Student: The target is Arabidopsis thaliana CLPT1, the chloroplastic ATP-dependent Clp protease ATP-binding subunit.

Its sequence: STVLNVPIAQPENGSSDKIPKWSARAIKSLAMGELEARKLKYPSTGTEAILMGILVEGTSTVAKFLRGNGVTLFKVRDETLSLLGKSDMYFFSPEHPPLTEPAQKAIAWAIDEKNKSDVDGELTTAYLLLGVWSQKDSAGRQILEKLGFNEDKAKEVEKSMNEDVDLSFKKQGQ

The starting 76-residue minibinder: DLMDKVDAIMEEINKFFDALEGKDKEKADEQFKKIGKSLANLKKEIKANPGGSQEAILLHDYYVDFYRFVRKQFNQ

Co-folded model of the target and the binder:
């Protein structure tokens, strides 16, 4: 399965009964994650790539929260290379690396969690991050843990899943 | 600060997509040209301060790749 196969609700013509509308930032984050897997020449797009995509998009509330807590693109990329190895360890890297099973499950988790919510609104990047977190043995989860993300921080993200306001982070703007 | 300028470029990218969604071709073209100029300026600043921000350097590279991809699509 590829990012192109992710079920994203059509805003005007489709029913949203079981496919929630994704926020623009969440869609961009996922697409940028596939781009990162391609740039690293990995054969697939895993939860670590989704995590990097969130950070490349960079403007969502959770992306700012991650950076403010030290989970930066540079560190996540470095840990990805340490955990999964460099591109020369793989026979081929498709132009559109398909989603790994844990990445598919992370996305399914996010969809299910939004569908269980009684709150109107879009599937935000927060749902996607928590989907990655839910995949306990996946590379994205392991990297988050190594960089200091934990259940307390996941609970902070849960409190903001349907909010439009930025989470506080430690780095002040200018 | 390099990260402040990176964040500004992503904001410009968001305005480009807003213009596309609003079907305002003239504004989208204007925003796209502005993104290109901002990326070139940031490249000069990164060269002038090579020990600056590794995060900014990586994000600049990603946004350049994104810019080139979009430009190729519009030239097709």
């Amino acid at each position: 399965s590829t990012v192109l196969n992710v079920p994203i609700a059509q805003p005007e013509n489709g029913s949203s009964d079981k496919i929630p509308k994704w926020s623009a930032r969440a869609i961009k984050s996922l697409a940028m994650g596939e781009l990162e897997a391609r740039k690293l020449k990995y054969p697939s797009t895993g939860t670590e790539a989704i995590l990097m995509g969130i950070l490349v998009e960079g403007t969502s509330t959770v992306a700012k929260f991650l950076r403010g807590n030290g989970v930066t693109l540079f560190k996540v990329r470095d840990e990805t290379l340490s955990l999964l190895g460099k591109s020369d360890m793989y026979f081929f890297s498709p132009e559109h690396p398909p989603l790994t099973e844990p990445a598919q499950k992370a996305i399914a988790w996010a969809i299910d969690e939004k569908n269980k919510s009684d709150v109107d609104g879009e599937l935000t990047t927060a749902y996607l991050l928590l989907g990655v977190w839910s995949q306990k043995d996946s590379a994205g989860r392991q990297i988050l843990e190594k960089l200091g993300f934990n259940e307390d921080k996941a609970k902070e993200v849960e409190k903001s899943m349907n909010e439009d306001v930025d989470l506080s982070f430690k780095k002040q703007g200018q | 600060d390099l990260m402040d300028k990176v964040d500004a470029i992503m904001e410009e990218i968001n305005k480009f997509f807003d213009a596309l969604e609003g079907k305002d071709k003239e504004k989208a073209d204007e925003q796209f040209k502005k993104i290109g100029k901002s990326l070139a300026n940031l490249k000069k600043e990164i060269k002038a301060n090579p020990g600056g921000s590794q995060e900014a350097i990586l994000l600049h590279d990603y946004y350049v790749d994104f810019y080139r991809f979009v430009r190729k699509q519009f030239n097709q």

Where does the binder sit?

Tutor: Its first and third helices lie against a mostly helical surface, where the target's hydrophobic Met32, Leu35, Val56, Leu73 and Phe74 mix with charged Lys28, Glu36, Lys39 and Arg67. All structures and binding outcomes here are computed, not measured.

Student: Does mutating the binder's glutamine 54 to isoleucine, tyrosine 63 to tryptophan and aspartate 65 to glutamate tighten or loosen the complex?

Tutor: It loosens the modelled complex, so the starting design remains our reference. There, these third-helix residues respectively touch the target's Phe74, hydrogen-bond to its Val56 backbone and pair with its Lys39. The variant has no reliable placement, so the cause is unclear.

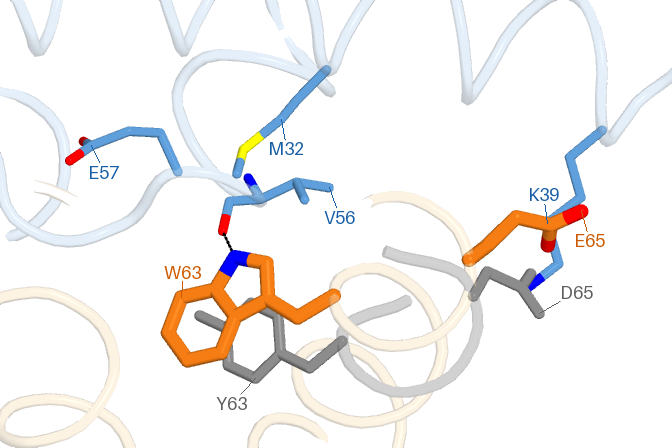
Tyrosine 63 to tryptophan and aspartate 65 to glutamate, with old side chains gray, new ones orange, and target residues, including Lys39 and Val56, blue. Here and below, any dashes link polar atoms that lie close in one sampled model; a bond that most other predictions lack is treated as absent in the text.

Student: Methionine 10 to glutamine with valine 70 to isoleucine: keep or toss?

Tutor: Either; predicted binding is about the same, and the reference stays. Position 10, on the first helix, shifts from target Thr59 to Gly58, while position 70 makes no lasting contact either way. Binder Tyr62 gains a hydrogen bond to the target's Met32 backbone, perhaps offsetting one lost between binder Asn14 and target Lys28.

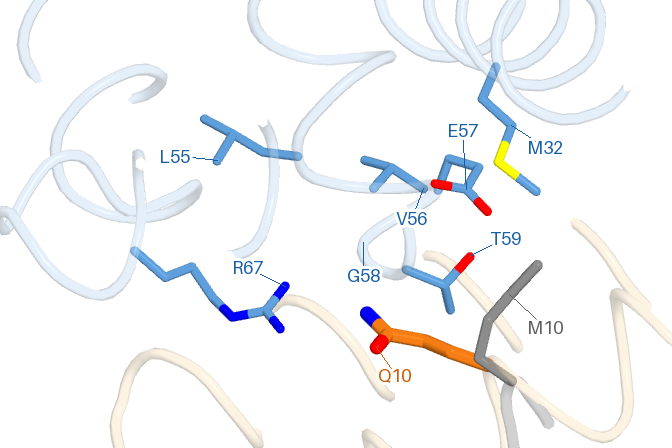
Methionine 10 to glutamine, with target Val56, Gly58 and Thr59.

Student: In your view, is methionine 3 to threonine with tyrosine 62 to valine a gain or a loss?

Tutor: Seemingly a loss, by prediction. In the reference, Met3 only grazes target Arg67, whereas Tyr62 hydrogen-bonds to the target's Glu36 and lies against its Lys39, Val56 and Leu73. Valine cannot make that bond, which may matter, but the variant's pose is uncertain.

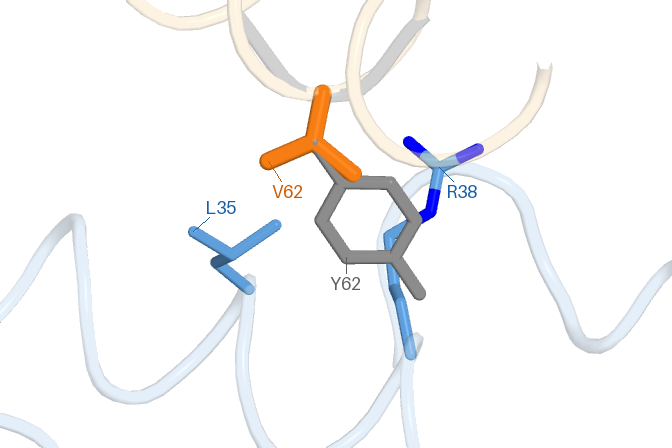
Tyrosine 62 to valine, with the old binder laid onto the new pose and target Leu35 and Arg38 shown.

Student: Is binding gained or reduced with histidine 60 to alanine and tyrosine 62 to serine?

Tutor: Gained, by a large predicted margin, and this becomes the reference. Ser62 hydrogen-bonds to both Glu36 and Lys39 of the target and still touches its Val56. Elsewhere, binder Met10 reaches target Met32, and binder Lys72 pairs with target Glu95. A compact hydroxyl side chain may suit this charged spot better than a bulky ring. Position 60 has no steady contact before or after, but could contribute indirectly.

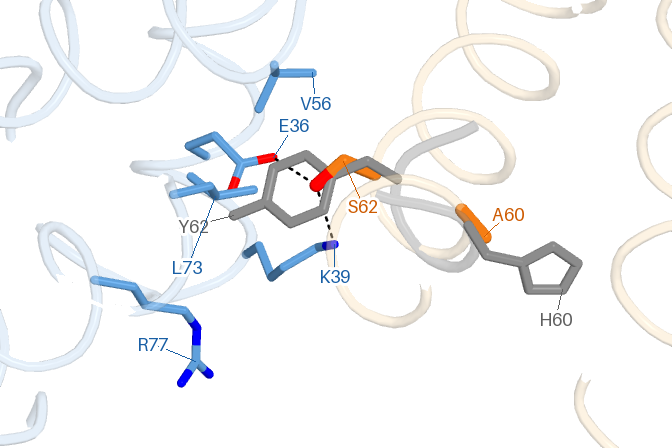
Tyrosine 62 to serine and histidine 60 to alanine, with target Glu36, Lys39 and Val56.

Student: With glutamate 11 to glutamine, asparagine 14 to tyrosine and phenylalanine 66 to tyrosine, does the binder hold on as well?

Tutor: No, it is predicted to hold on far less well, with no dependable pose. In the reference, Glu11 skims target Arg25 and Thr59, Asn14 bonds to target Lys28, and Phe66 rests on target Met32 and Leu35. Bulk at 14 or a hydroxyl against that hydrophobic patch could be responsible.

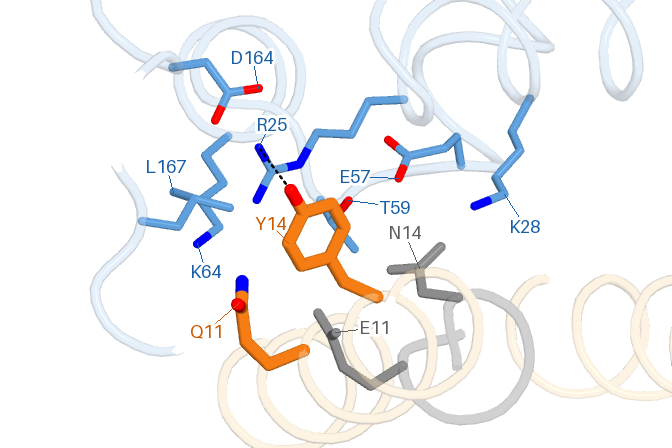
Asparagine 14 to tyrosine and glutamate 11 to glutamine, with target Arg25, Lys28 and Thr59.

Student: Can a variant with asparagine 14 to glutamate, serine 62 to methionine and phenylalanine 69 to methionine out-bind the reference?

Tutor: No, it falls far short in the prediction and cannot be placed with confidence. Methionine lacks Ser62's hydroxyl, Phe69's ring is no longer there to cover target Leu35, and target Lys28 loses its asparagine partner. Any of these might hurt.

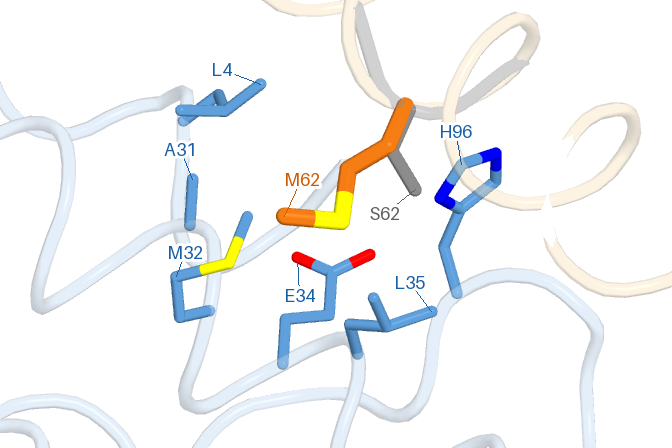
Serine 62 to methionine, with the old binder laid onto the new pose and target Met32, Glu34 and Leu35 shown.

Student: Does glutamate 55 to methionine with tyrosine 63 to serine tighten or loosen the complex?

Tutor: It greatly loosens the modelled complex, leaving no trustworthy pose. Binder Glu55 hydrogen-bonds to the backbone of target Leu73 and Phe74, a job suited to a carboxylate and not to methionine. Serine also removes the ring lying on target Val56, so the blame may be shared.

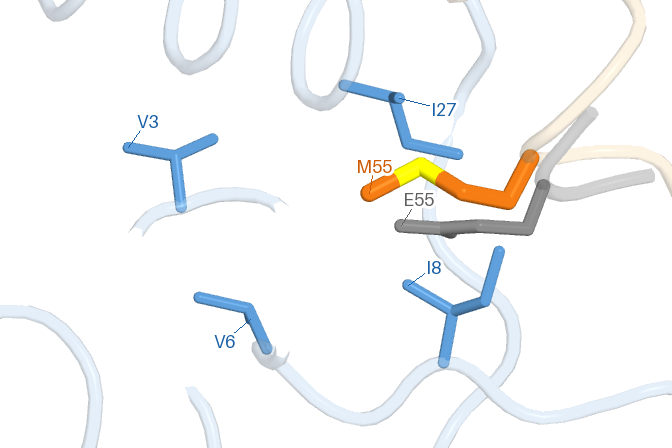
Glutamate 55 to methionine, with the old binder laid onto the new pose and target Val3, Val6 and Ile8 shown.

Student: Glutamate 11 to glutamine with leucine 59 to valine: keep or toss?

Tutor: Either; computed binding hardly moves, so the reference stands. Gln11 stays marginal, and the shorter Val59 keeps target Leu73 but loses Val56. Binder Asp7 trades target Arg67 for Lys64, among other shifts that apparently balance out.

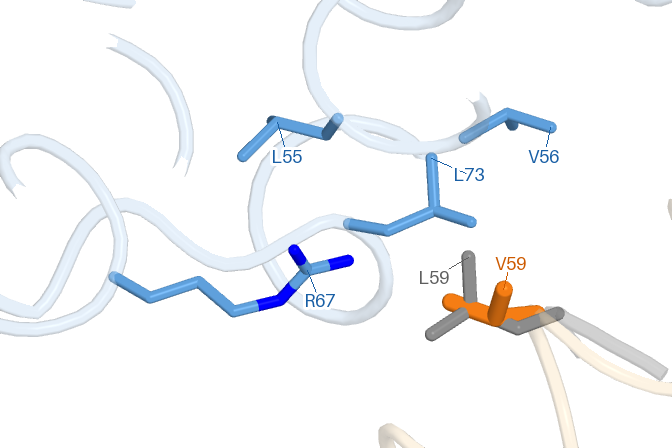
Leucine 59 to valine, with target Val56 and Leu73.

Student: Are glutamate 11 to tryptophan, asparagine 14 to aspartate and leucine 59 to phenylalanine together a gain or a loss?

Tutor: Seemingly a large loss in predicted binding. Binder Leu59 fits against target Val56 and Leu73, where phenylalanine might crowd, and Asn14 is again replaced. With the new pose unresolved, the bulky Trp11 is a suspect too.

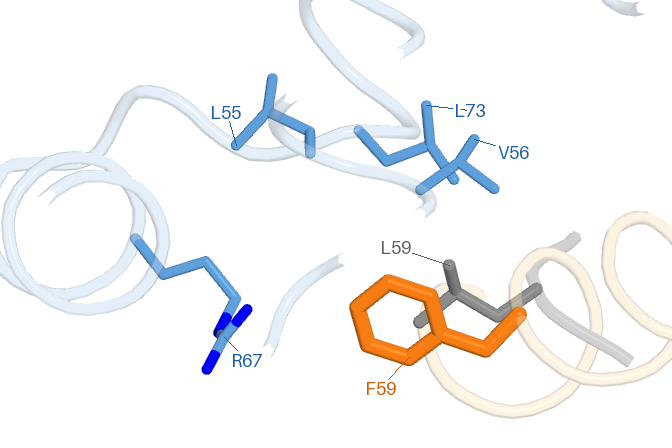
Leucine 59 to phenylalanine, with target Leu55, Val56 and Leu73.

Student: Is binding gained or reduced with methionine 10 to leucine and glutamate 11 to aspartate?

Tutor: Sharply reduced, in the model. Met10 spans the target's Lys28, Met32, Glu57 and Thr59; leucine keeps only Thr59, and Asp11 has no stable contact. Binder Asp7 loses its salt bridge to target Arg67, and binder Phe17 leaves target Lys28. Branched leucine may lack the reach needed here.

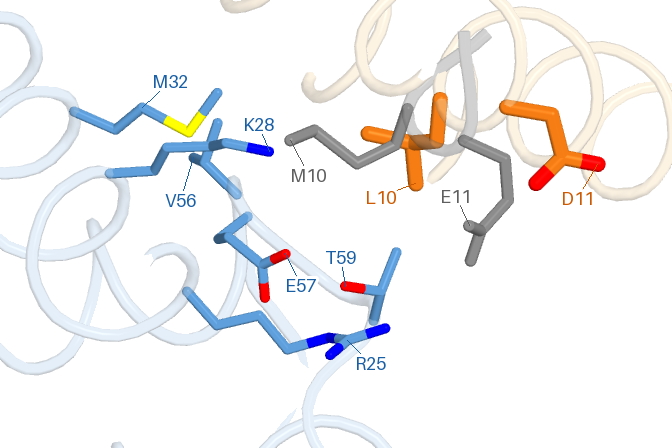
Methionine 10 to leucine and glutamate 11 to aspartate, with target Lys28, Met32 and Thr59.

Student: With methionine 3 to leucine and glutamine 54 to glutamate, does the binder hold on as well?

Tutor: Yes, about as well by prediction, and the reference is unchanged. Position 3 gives up only a faint touch on target Arg67. Glu54 lies on target Phe74 as glutamine does, which fits their similar shapes.

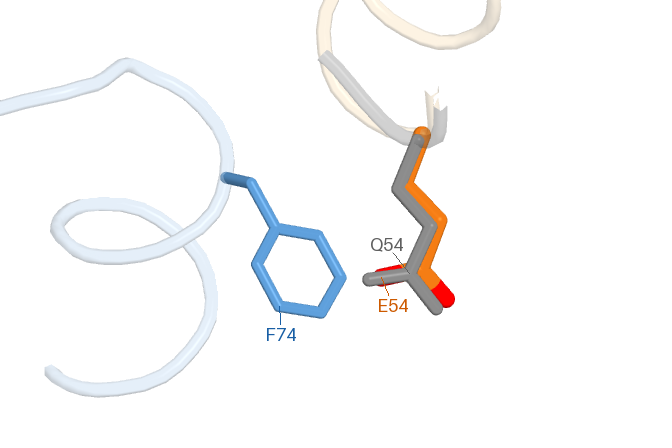
Glutamine 54 to glutamate, with target Phe74.

Student: Can methionine 10 to threonine with tyrosine 63 to tryptophan out-bind the reference?

Tutor: No, its expected binding falls far short. Trp63 keeps the bond to the target's Val56 backbone and meets its Met32 and Glu57, but short Thr10 scarcely reaches the surface. Binder Asp7 and Phe17 lose the same partners as in the Leu10 variant, which suggests position 10, though both tryptophan 63 variants also fare poorly.

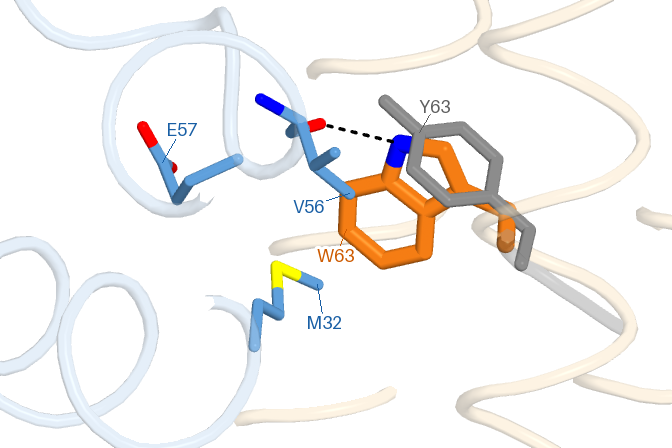
Tyrosine 63 to tryptophan, with target Met32, Val56 and Glu57.

Student: Does leucine 20 to isoleucine with lysine 72 to arginine tighten or loosen the complex?

Tutor: It tightens the modelled complex, and both mutations join the reference. Ile20 picks up a glancing contact with target Val3, and Arg72 keeps lysine's salt bridge to target Glu95. Arginine's broad charged group may pair better with a carboxylate, but the contacts change too little to explain the gain.

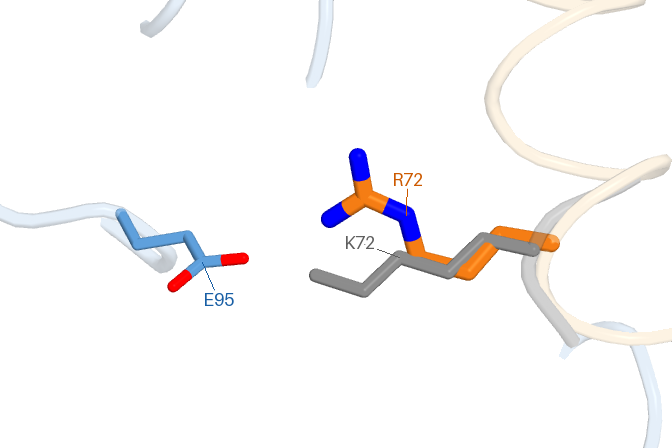
Lysine 72 to arginine, with target Glu95.

Student: Methionine 10 to glutamine, lysine 27 to alanine and tyrosine 63 to leucine: keep or toss?

Tutor: Keep; predicted binding improves, making this the reference. Leu63 only brushes target Met32 and Val56, giving up tyrosine's hydrogen bond to the Val56 backbone. Gln10 now bonds to that backbone and rests on target Glu57 and Gly58, while binder Glu11 and Asn14 engage target Thr59. The earlier Gln10 variant, which retains Tyr63, only ties, so the smaller leucine may let glutamine in. That is an inference, as other positions differ too, including Ala27 on the second helix, which like lysine has no steady target contact.

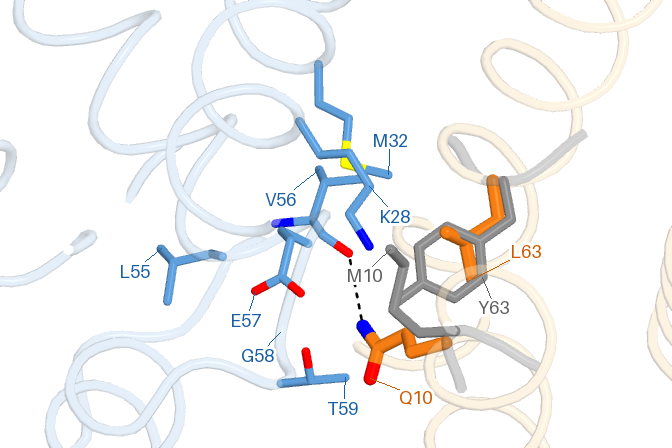
Methionine 10 to glutamine and tyrosine 63 to leucine, with target Val56, Glu57, Gly58 and Thr59.

Student: Which design is best overall?

Tutor: That one, predicted to bind far better than the start. It carries Gln10, Ile20, Ala27, Ala60, Ser62, Leu63 and Arg72. Its modelled interface is confident, although Arg72 now sits near the like-charged target Arg38, without the Glu95 bridge.

Its sequence: DLMDKVDAIQEEINKFFDAIEGKDKEAADEQFKKIGKSLANLKKEIKANPGGSQEAILLADSLVDFYRFVRRQFNQ

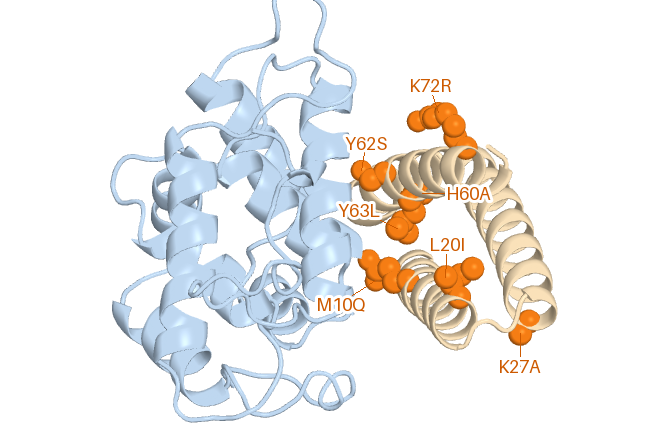
The whole final complex, with the target pale blue, the binder pale orange and side chains that differ from the start as orange spheres.

Student: What does this target want from a binder?

Tutor: On the binder's first helix, the predictions favor a long, unbranched residue at 10, especially glutamine alongside Leu63, reaching the target's Val56 backbone. They retain acidic Asp7 for target Arg67, and the Asn14 amide and Phe17 ring for target Lys28.

On the third helix, they favor small, polar Ser62 beside target Glu36. Acidic Glu55 meets the target's Leu73 and Phe74 backbone, and Asp65 its Lys39. Hydrophobic Leu58 and Leu59 cover the target's Phe74, Leu73 and Val56, while Phe66 and Phe69 cover its Met32 and Leu35.

They disfavor variants with leucine or threonine at 10, valine or methionine at 62, tryptophan at 63, or replacements for Asn14 or Glu55, though each of those mutations comes with others that may share the blame.